# Reworking a nanobody against 5-formyltetrahydrofolate cyclo-ligase

## The starting design and how it sits

The target is a bacterial 5-formyltetrahydrofolate cyclo-ligase from Bacillota, an enzyme that uses ATP to convert 5-formyltetrahydrofolate to 5,10-methenyltetrahydrofolate. The binder is a nanobody. Both chains are numbered sequentially from their first residue, so the nanobody positions do not follow an antibody numbering scheme.

Target sequence: MKEEKAALRRAINERISALDEEYLRESDRGIWENVLSLPEFGSAGTVFAYLSVDRECDTRRIVDQLLQEGRRVALPRSRKGGVMDFALYDGTLAEGMYGIPQPPDESETVEPGEGDLMLVPALCCDVRGVRLGHGGGYYDRYLAGRRVPAACLCRERLLLEKVPQDWNDFVVGFVITELRKIKTGL

Starting nanobody: QVQLQESGGGLVQAGGSLRLSCAASGSISSIDGMGWYRQAPGKQRELVAAIIGDSRINYANSVKGRFTISRDNAANTVYLQMNSLKPEDTAVYYCNVLDAGSGSDDGDYWGQGTQVTVSS

Predicted complex (target, then binder):
Amino acid sequence: MKEEKAALRRAINERISALDEEYLRESDRGIWENVLSLPEFGSAGTVFAYLSVDRECDTRRIVDQLLQEGRRVALPRSRKGGVMDFALYDGTLAEGMYGIPQPPDESETVEPGEGDLMLVPALCCDVRGVRLGHGGGYYDRYLAGRRVPAACLCRERLLLEKVPQDWNDFVVGFVITELRKIKTGL
Amino acid sequence: QVQLQESGGGLVQAGGSLRLSCAASGSISSIDGMGWYRQAPGKQRELVAAIIGDSRINYANSVKGRFTISRDNAANTVYLQMNSLKPEDTAVYYCNVLDAGSGSDDGDYWGQGTQVTVSS
């Protein structure tokens, strides 16, 4: 299982690096449109998001849209002692560990609930809502015992039939690609 | 005591690929972050890539689109996939680990480094 996931991450990262720039831009726009049209996105009290980097599906446009509309958006923040929380994002970022941007320490901490939506990062997903992450397990730990609706963004060319699943892996209720919105049935 | 074992360095032609690994072992309560730095001769050590959790990543501008960091939390291991290598990537690459159980930013551990040489 551990070696199987590691090998899959290597294969998926290689496929990501081979995607051409035009496809990245086109799929980012399609995903953006499909997220905006997701009813659970429109009705969410707070959208718990993240700031995408490099060749990841573009969440920065989604976050900017939320701010522009005056909607509540929260971003992850790392605290000393290995604690992760989420804080409201108002456009202001501070440097966290490794220079990674996050909401400042004084920003309001918020907890996700059933009336919210969380966008969960992944390298790719399968149609059942199982994610292949970067291997940190951080979101799986944070989401344990929480009842927030969650969505994974995935480019269609990276969507798998089956991702290896550990017993404790969090499964998202929605998988959003540039071509479709998949409700995973849980 | 935490020990970091780096591997995967070597000599490669420009345009080629290498994959670095760094496994952490010893008395670690939990690993909060893992990353790679590099130091070329005559230059200061610079961050190449680092990851906290599943999605909190920083890449140096010079490597974006070419390098990918990942980790295996169960094995306490961080990887750096280096594609489209350039002679300018020639450096000693150092693994870094942040141990969350220390409660301090100064709880860092460093590897001894692995040489990457990219020939033209």

Every structure and every statement about binding here comes from computation; nothing was measured at the bench.

In the starting model, CDR2 did much of the work. Its A50 and I52 lay against the target's Y98, with I52 also reaching M97 and I100. D54 hydrogen-bonded to the target backbone from G136 to Y139 but sat near the like-charged D140. R56 touched P76 and I100 and hydrogen-bonded to S78 and Q102, while N58 hydrogen-bonded to the backbone of Y98. In CDR3, L98 covered M97 and Y98, and D105 formed a salt bridge with K80. In the framework, R19 lay uncomfortably close to the target's R10, another positive charge.

## R56L

The first step replaced a CDR2 arginine, R56->L, and predicted affinity rose. The edit was carried forward. R56 had used its charged, polar end on S78 and Q102; L56 instead rested on H134, and the whole pose shifted. D54 now formed a salt bridge with the target's R9, D32 formed one with R141, and the backbone of S55 hydrogen-bonded to that of H134. R19 also moved away from R10. Better-matched charges across the new pose may account for the gain.

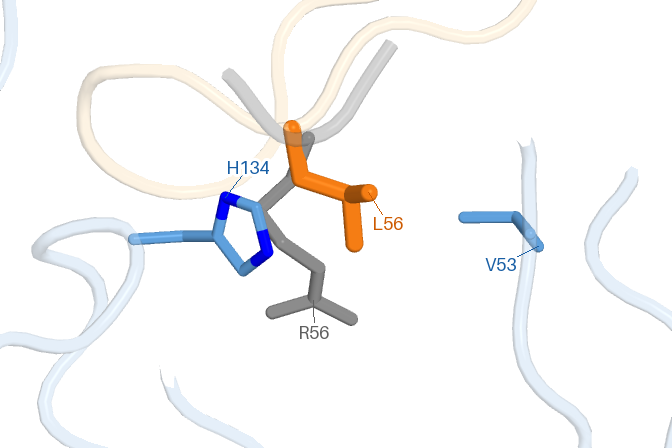
Close-up of R56L, with the old binder laid onto the new pose: old side chain gray, new one orange, target residues V53 and H134 blue. Throughout, dashed lines are the polar contacts of just the one model drawn; the discussion ignores those that don't recur across predictions.

## L56I

The next step made a small change at the same CDR2 position, L56->I. It was far inferior by the score, and the parent sequence kept its leucine. L56 had rested on H134, whereas the isoleucine version gave no reliable placement on the target. Both side chains are nonpolar and equal in size, so greasiness alone cannot be what matters; the difference may lie in where the side chain branches.

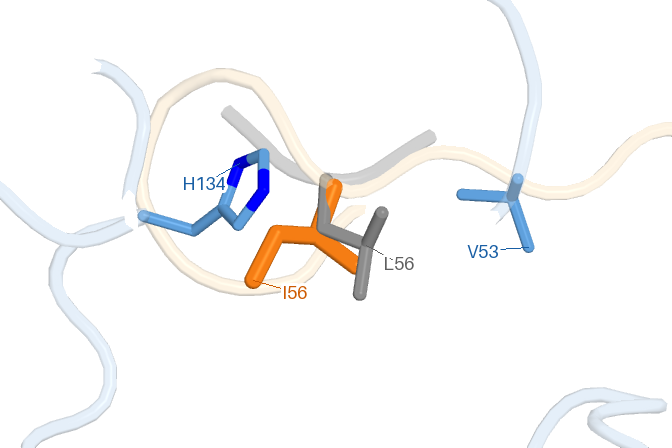
Close-up of L56I, with the variant laid onto the earlier design's pose, showing target residues V53 and H134.

## D32F, M34L, D54T and A100T

This step combined D32->F and M34->L in CDR1, D54->T in CDR2 and A100->T in CDR3. Together they were predicted to weaken binding, and none was kept. F32 still lay against Y138 but lost the salt bridge to R141. T54 gave up the salt bridge to R9 for a hydrogen bond to N13. T100 gained a hydrogen bond to the backbone of G136, and position 34 made only slight contact with Y98 either way. The pose shifted too, costing S55 its hydrogen bonds to H134. Losing two charge pairs is a plausible cause, though the step cannot divide the blame.

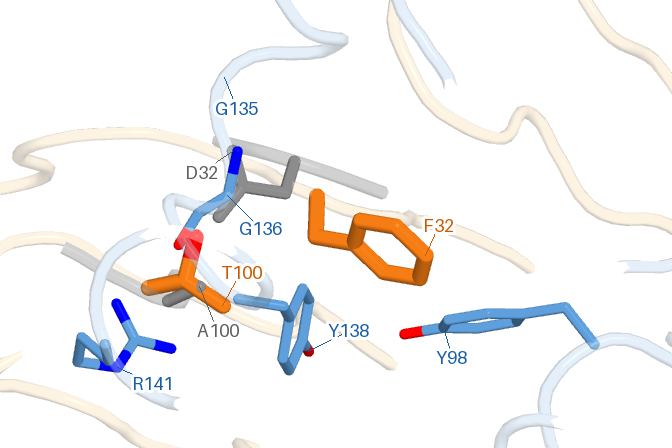
Close-up of A100T and D32F, with the old binder laid onto the new pose, showing target residues Y98, G135, G136, Y138 and R141.

## D108E

Here a CDR3 acid was lengthened, D108->E, and the modelled interaction was essentially unchanged. The parent sequence stayed as it was. Neither side chain held a steady contact with the target, and the negative charge was the same in both, which fits the flat result. A new backbone hydrogen bond between D106 and the target's G81 brought no visible benefit.

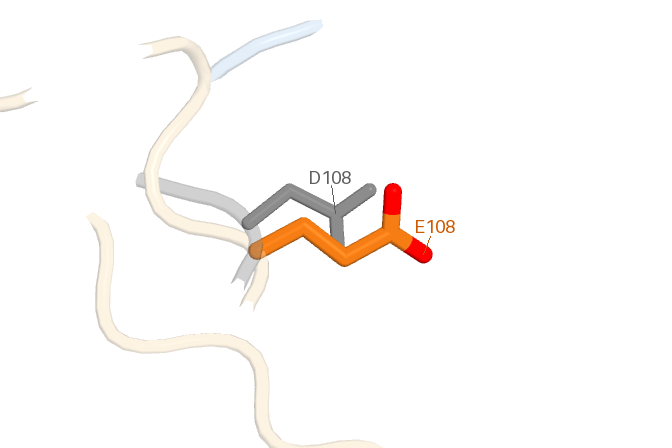
Close-up of D108E; no target residue is close enough to be drawn.

## A50I

At the start of CDR2, A50->I enlarged a small side chain, and predicted affinity fell sharply. The edit was dropped. A50 sat directly against the aromatic ring of Y98; with isoleucine there, the model no longer settled on a dependable pose. The likeliest reason is size: there may be little spare room beside Y98.

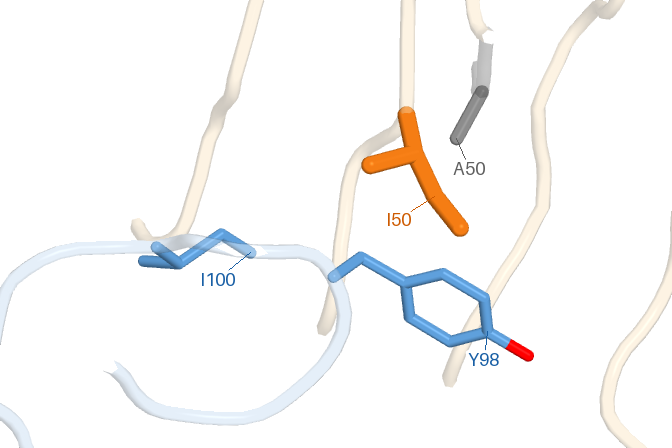
Close-up of A50I, showing target residues Y98 and I100.

## A50W, S55G, L56P and I57L

Four CDR2 edits came together: A50->W, S55->G, L56->P and I57->L. The combination was far inferior by the score and was not carried forward. In the parent sequence, A50 lay on Y98, S55 hydrogen-bonded to H134 through both backbone and side chain, L56 rested on H134, and I57 only grazed the target's D54. None of these contacts could be read in the variant, which had no trustworthy pose. The bulky tryptophan at position 50 is a reasonable suspect, but the edits were not separated.

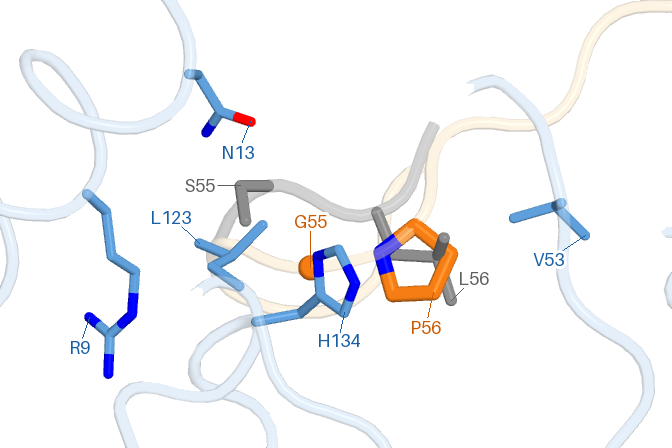
Close-up of S55G and L56P, with the variant laid onto the earlier design's pose, showing target residues R9, N13, V53, L123 and H134.

## L98S

In CDR3, L98->S swapped a large nonpolar side chain for a small polar one. This was predicted to strengthen binding, and serine entered the parent sequence. L98 had covered G82 and M97; S98 turned to Y98, touching it and hydrogen-bonding to it through its own backbone. Nearby, D32 exchanged its salt bridge with R141 for a hydrogen bond to Y138, and D108 gained a salt bridge with K80. That new charge pair may have outweighed the lost nonpolar contact.

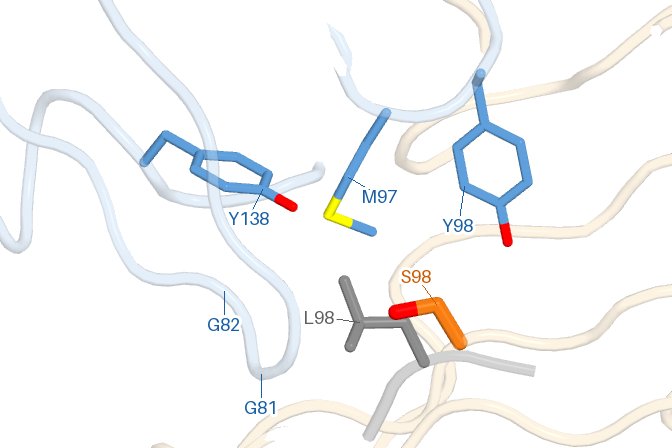
Close-up of L98S, showing target residues G81, G82, M97, Y98 and Y138.

## G107Y

Further along CDR3, G107->Y introduced a large aromatic side chain, and the modelled interaction got weaker. Glycine was retained. Neither residue held a steady contact with the target at this position. The clearest change was next door, where D108 lost its salt bridge with K80, a loss that may explain the drop even though S98 gained a side-chain hydrogen bond to Y98.

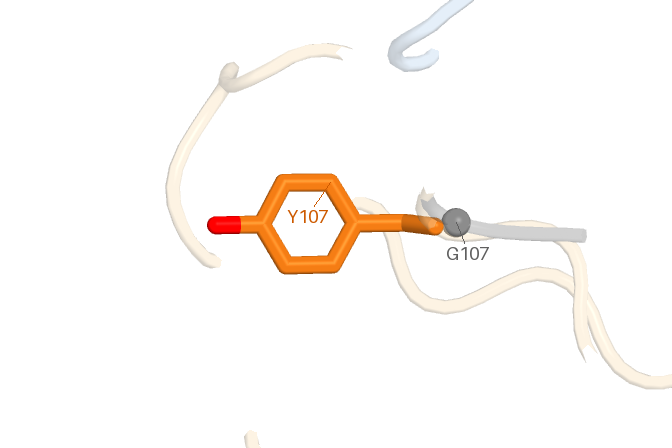
Close-up of G107Y; no target residue is close enough to be drawn.

## S98N, D99L, G107Y and D108E

This step changed four CDR3 positions at once: S98->N, D99->L, G107->Y and D108->E. The set was superior by the score, and all four edits were carried forward. N98 touched M97 and Y98 and added a side-chain hydrogen bond to Y98. L99, like D99 before it, made only marginal contact. Y107 now lay on G81, and E108 kept the salt bridge with K80 that had vanished when G107->Y was made alone. Keeping that charge pair may have helped, but the credit belongs to the group.

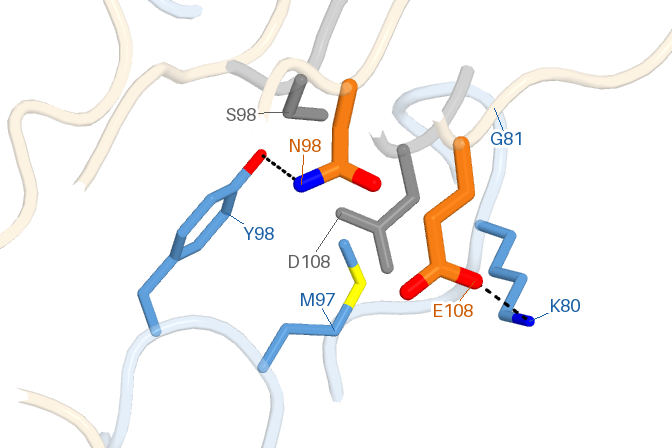
Close-up of S98N and D108E, showing target residues K80, G81, M97 and Y98.

## S104N

S104->N, also in CDR3, left predicted affinity about where it was, and serine stayed. Neither side chain reached the target steadily. Exchanging one small polar residue for another away from the contact surface would be expected to matter little.

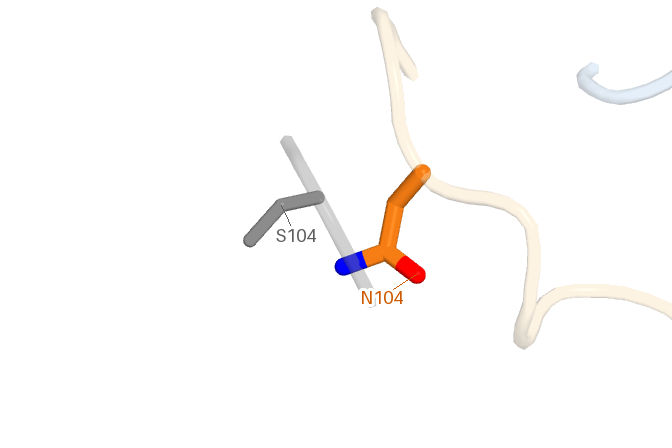
Close-up of S104N; no target residue is close enough to be drawn.

## N58Q

Toward the end of CDR2, N58->Q kept the amide but lengthened the side chain. Binding was predicted to weaken greatly, and the parent sequence was unchanged. N58 had hydrogen-bonded to the backbone of Y98 and G99; Q58 merely brushed Y98 and I100. The chemical group was the same, so the extra length probably carried it out of place.

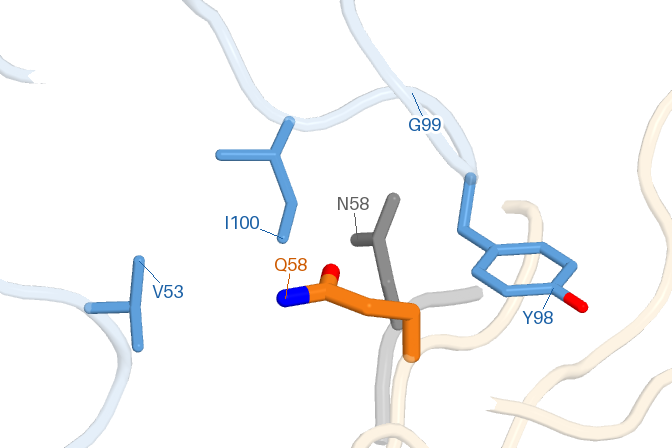
Close-up of N58Q, showing target residues V53, Y98, G99 and I100.

## S55D

With S55->D in CDR2, the score barely moved, and serine was kept. S55 already hydrogen-bonded to H134 through both backbone and side chain. D55 preserved those links, lay more fully against H134 and added a hydrogen bond to N13. The contacts look richer, and they do not explain why no gain was predicted.

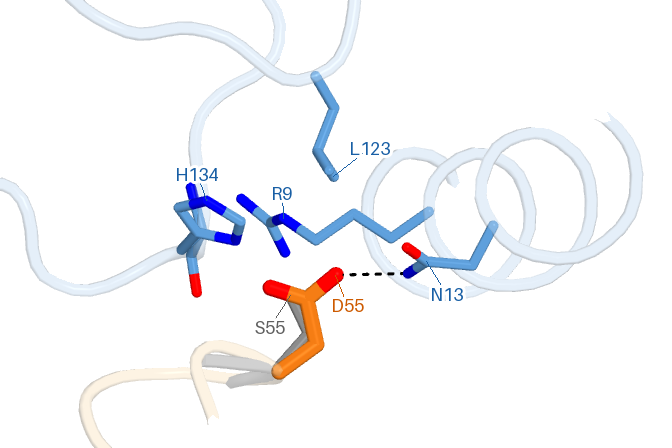
Close-up of S55D, showing target residues R9, N13, L123 and H134.

## D54T

Next door, D54->T was tried alone and was inferior by the score, so aspartate remained. D54 had paired with R9 through a salt bridge while its backbone hydrogen-bonded to that of H134. T54 kept the backbone link and added a side-chain hydrogen bond to the H134 backbone, but it lost R9. An uncharged threonine cannot replace that charge pair, the likely reason for the decline.

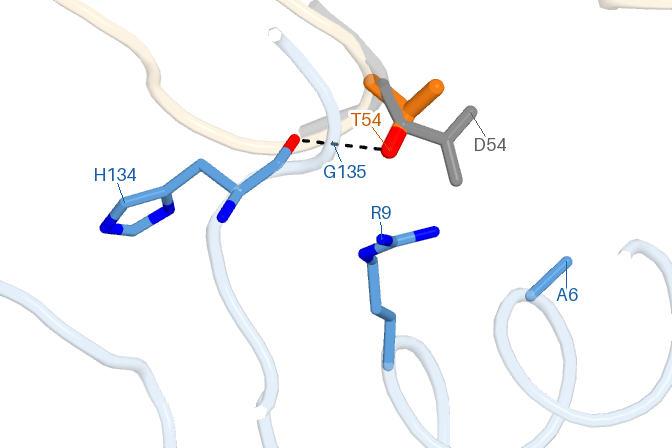
Close-up of D54T, showing target residues A6, R9, H134 and G135.

## D32L

In CDR1, D32->L replaced an acid with a nonpolar side chain, and predicted affinity fell. The parent sequence kept D32, which hydrogen-bonded to Y98 and Y138 and touched G82. L32 lay against G81 and G82 instead, with neither hydrogen bond. N96 regained a hydrogen bond to Y98, but N98 lost its contact with that ring. Leucine cannot hydrogen-bond through its side chain, which probably matters beside two tyrosines.

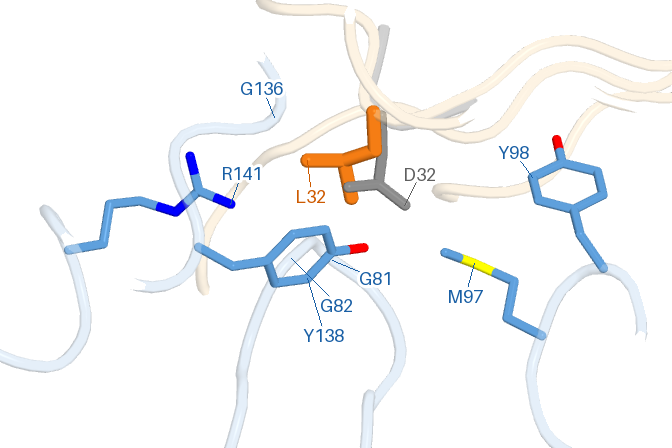
Close-up of D32L, showing target residues G81, G82, M97, Y98, G136, Y138 and R141.

## N58E

Returning to CDR2, N58->E brought in a longer, negatively charged side chain. The modelled interaction became much weaker, and asparagine stayed. The hydrogen bonds from N58 to the backbone of Y98 and G99 had no counterpart, because the variant was not placed with any confidence. As with glutamine, the added length is a likely problem; the charge may add to it.

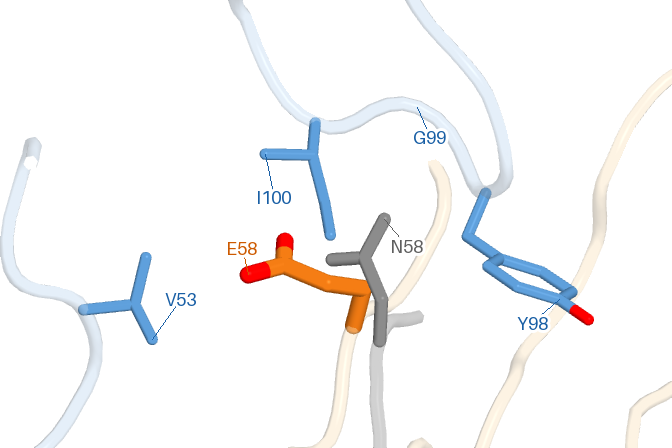
Close-up of N58E, showing target residues V53, Y98, G99 and I100.

## N98E

In CDR3, N98->E also added length and negative charge, and was predicted to weaken binding severely. It was not carried forward. E98 still touched M97 and Y98, but the side-chain hydrogen bond to Y98 gave way to one from the binder's backbone, and D32 lost its own bond to Y98. A charge may be unwelcome here, though these modest changes do not account for so large a fall.

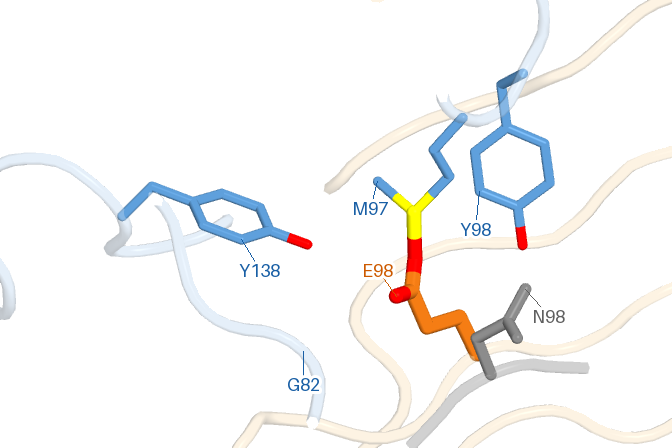
Close-up of N98E, showing target residues G82, M97, Y98 and Y138.

## L56Y

L56->Y put a bulky aromatic residue in the middle of CDR2. It proved far inferior by the score, and leucine was retained. L56 had rested on H134; with tyrosine, no dependable pose emerged. The larger ring may simply not fit the space leucine used.

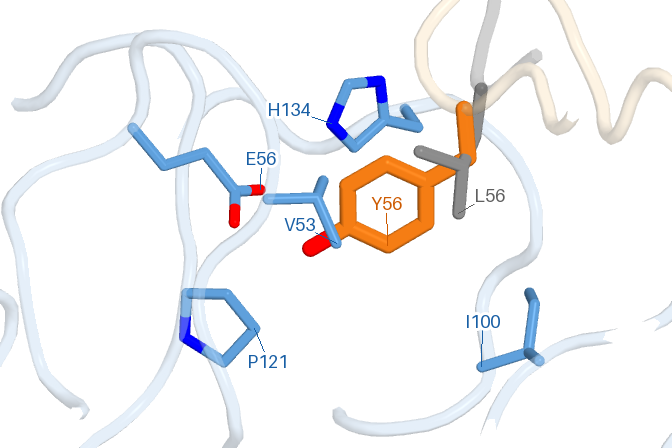
Close-up of L56Y, with the variant laid onto the earlier design's pose, showing target residues V53, E56, I100, P121 and H134.

## The best design

The best design overall is the parent sequence set by the four-edit CDR3 step. It carries R56->L, L98->N, D99->L, G107->Y and D108->E relative to the start, and its predicted affinity is far higher.

Final nanobody: QVQLQESGGGLVQAGGSLRLSCAASGSISSIDGMGWYRQAPGKQRELVAAIIGDSLINYANSVKGRFTISRDNAANTVYLQMNSLKPEDTAVYYCNVNLAGSGSDDYEYWGQGTQVTVSS

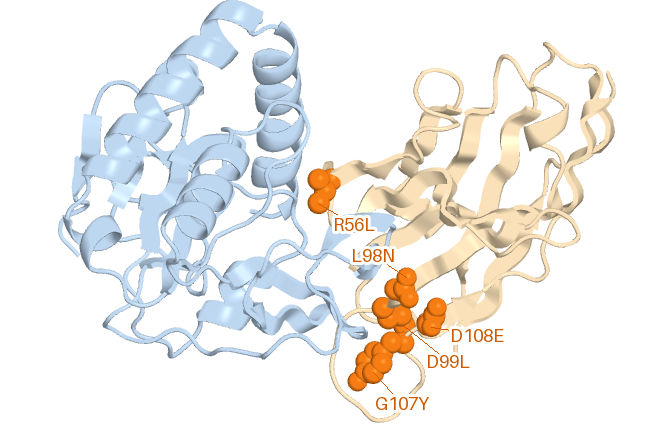
The whole final complex, with the target pale blue, the binder pale orange and the side chains that differ from the start shown as orange spheres.

## What this target wants from a binder

The predictions favor a CDR2 fitted closely to the target's Y98 and H134 loops. Position 50 should stay small: isoleucine alone lost the pose, as did a group containing tryptophan. Position 56 favors leucine over arginine, isoleucine and tyrosine, so shape seems to count as well as polarity. Position 58 favors asparagine, whose side chain reaches the backbone of Y98 and G99; the longer glutamine and glutamate both fared much worse. Position 55 tolerates serine or aspartate.

Charge matters at the edges. An acid at 54 suits the target's R9, and threonine was worse alone and within a group. An acid at 32 suits the polar groups of Y98 and Y138; leucine was worse, and phenylalanine appeared only in a losing group. At 108 an acid can pair with K80, with aspartate and glutamate looking interchangeable in the one direct comparison.

In CDR3, position 98 favors a modest, uncharged polar side chain beside M97 and Y98. Serine beat leucine, and glutamate was much worse than asparagine, but asparagine's edge over serine was seen only alongside other edits. Tyrosine at 107 depends on its surroundings: it hurt alone and belonged to a winning group, so it is best judged together with its neighbors. The value of leucine at 99 remains unisolated.

What the predictions advise against is bulk beside Y98 at position 50, extra length at 58, a negative charge at 98, and the loss of the acids facing R9 and the two tyrosines.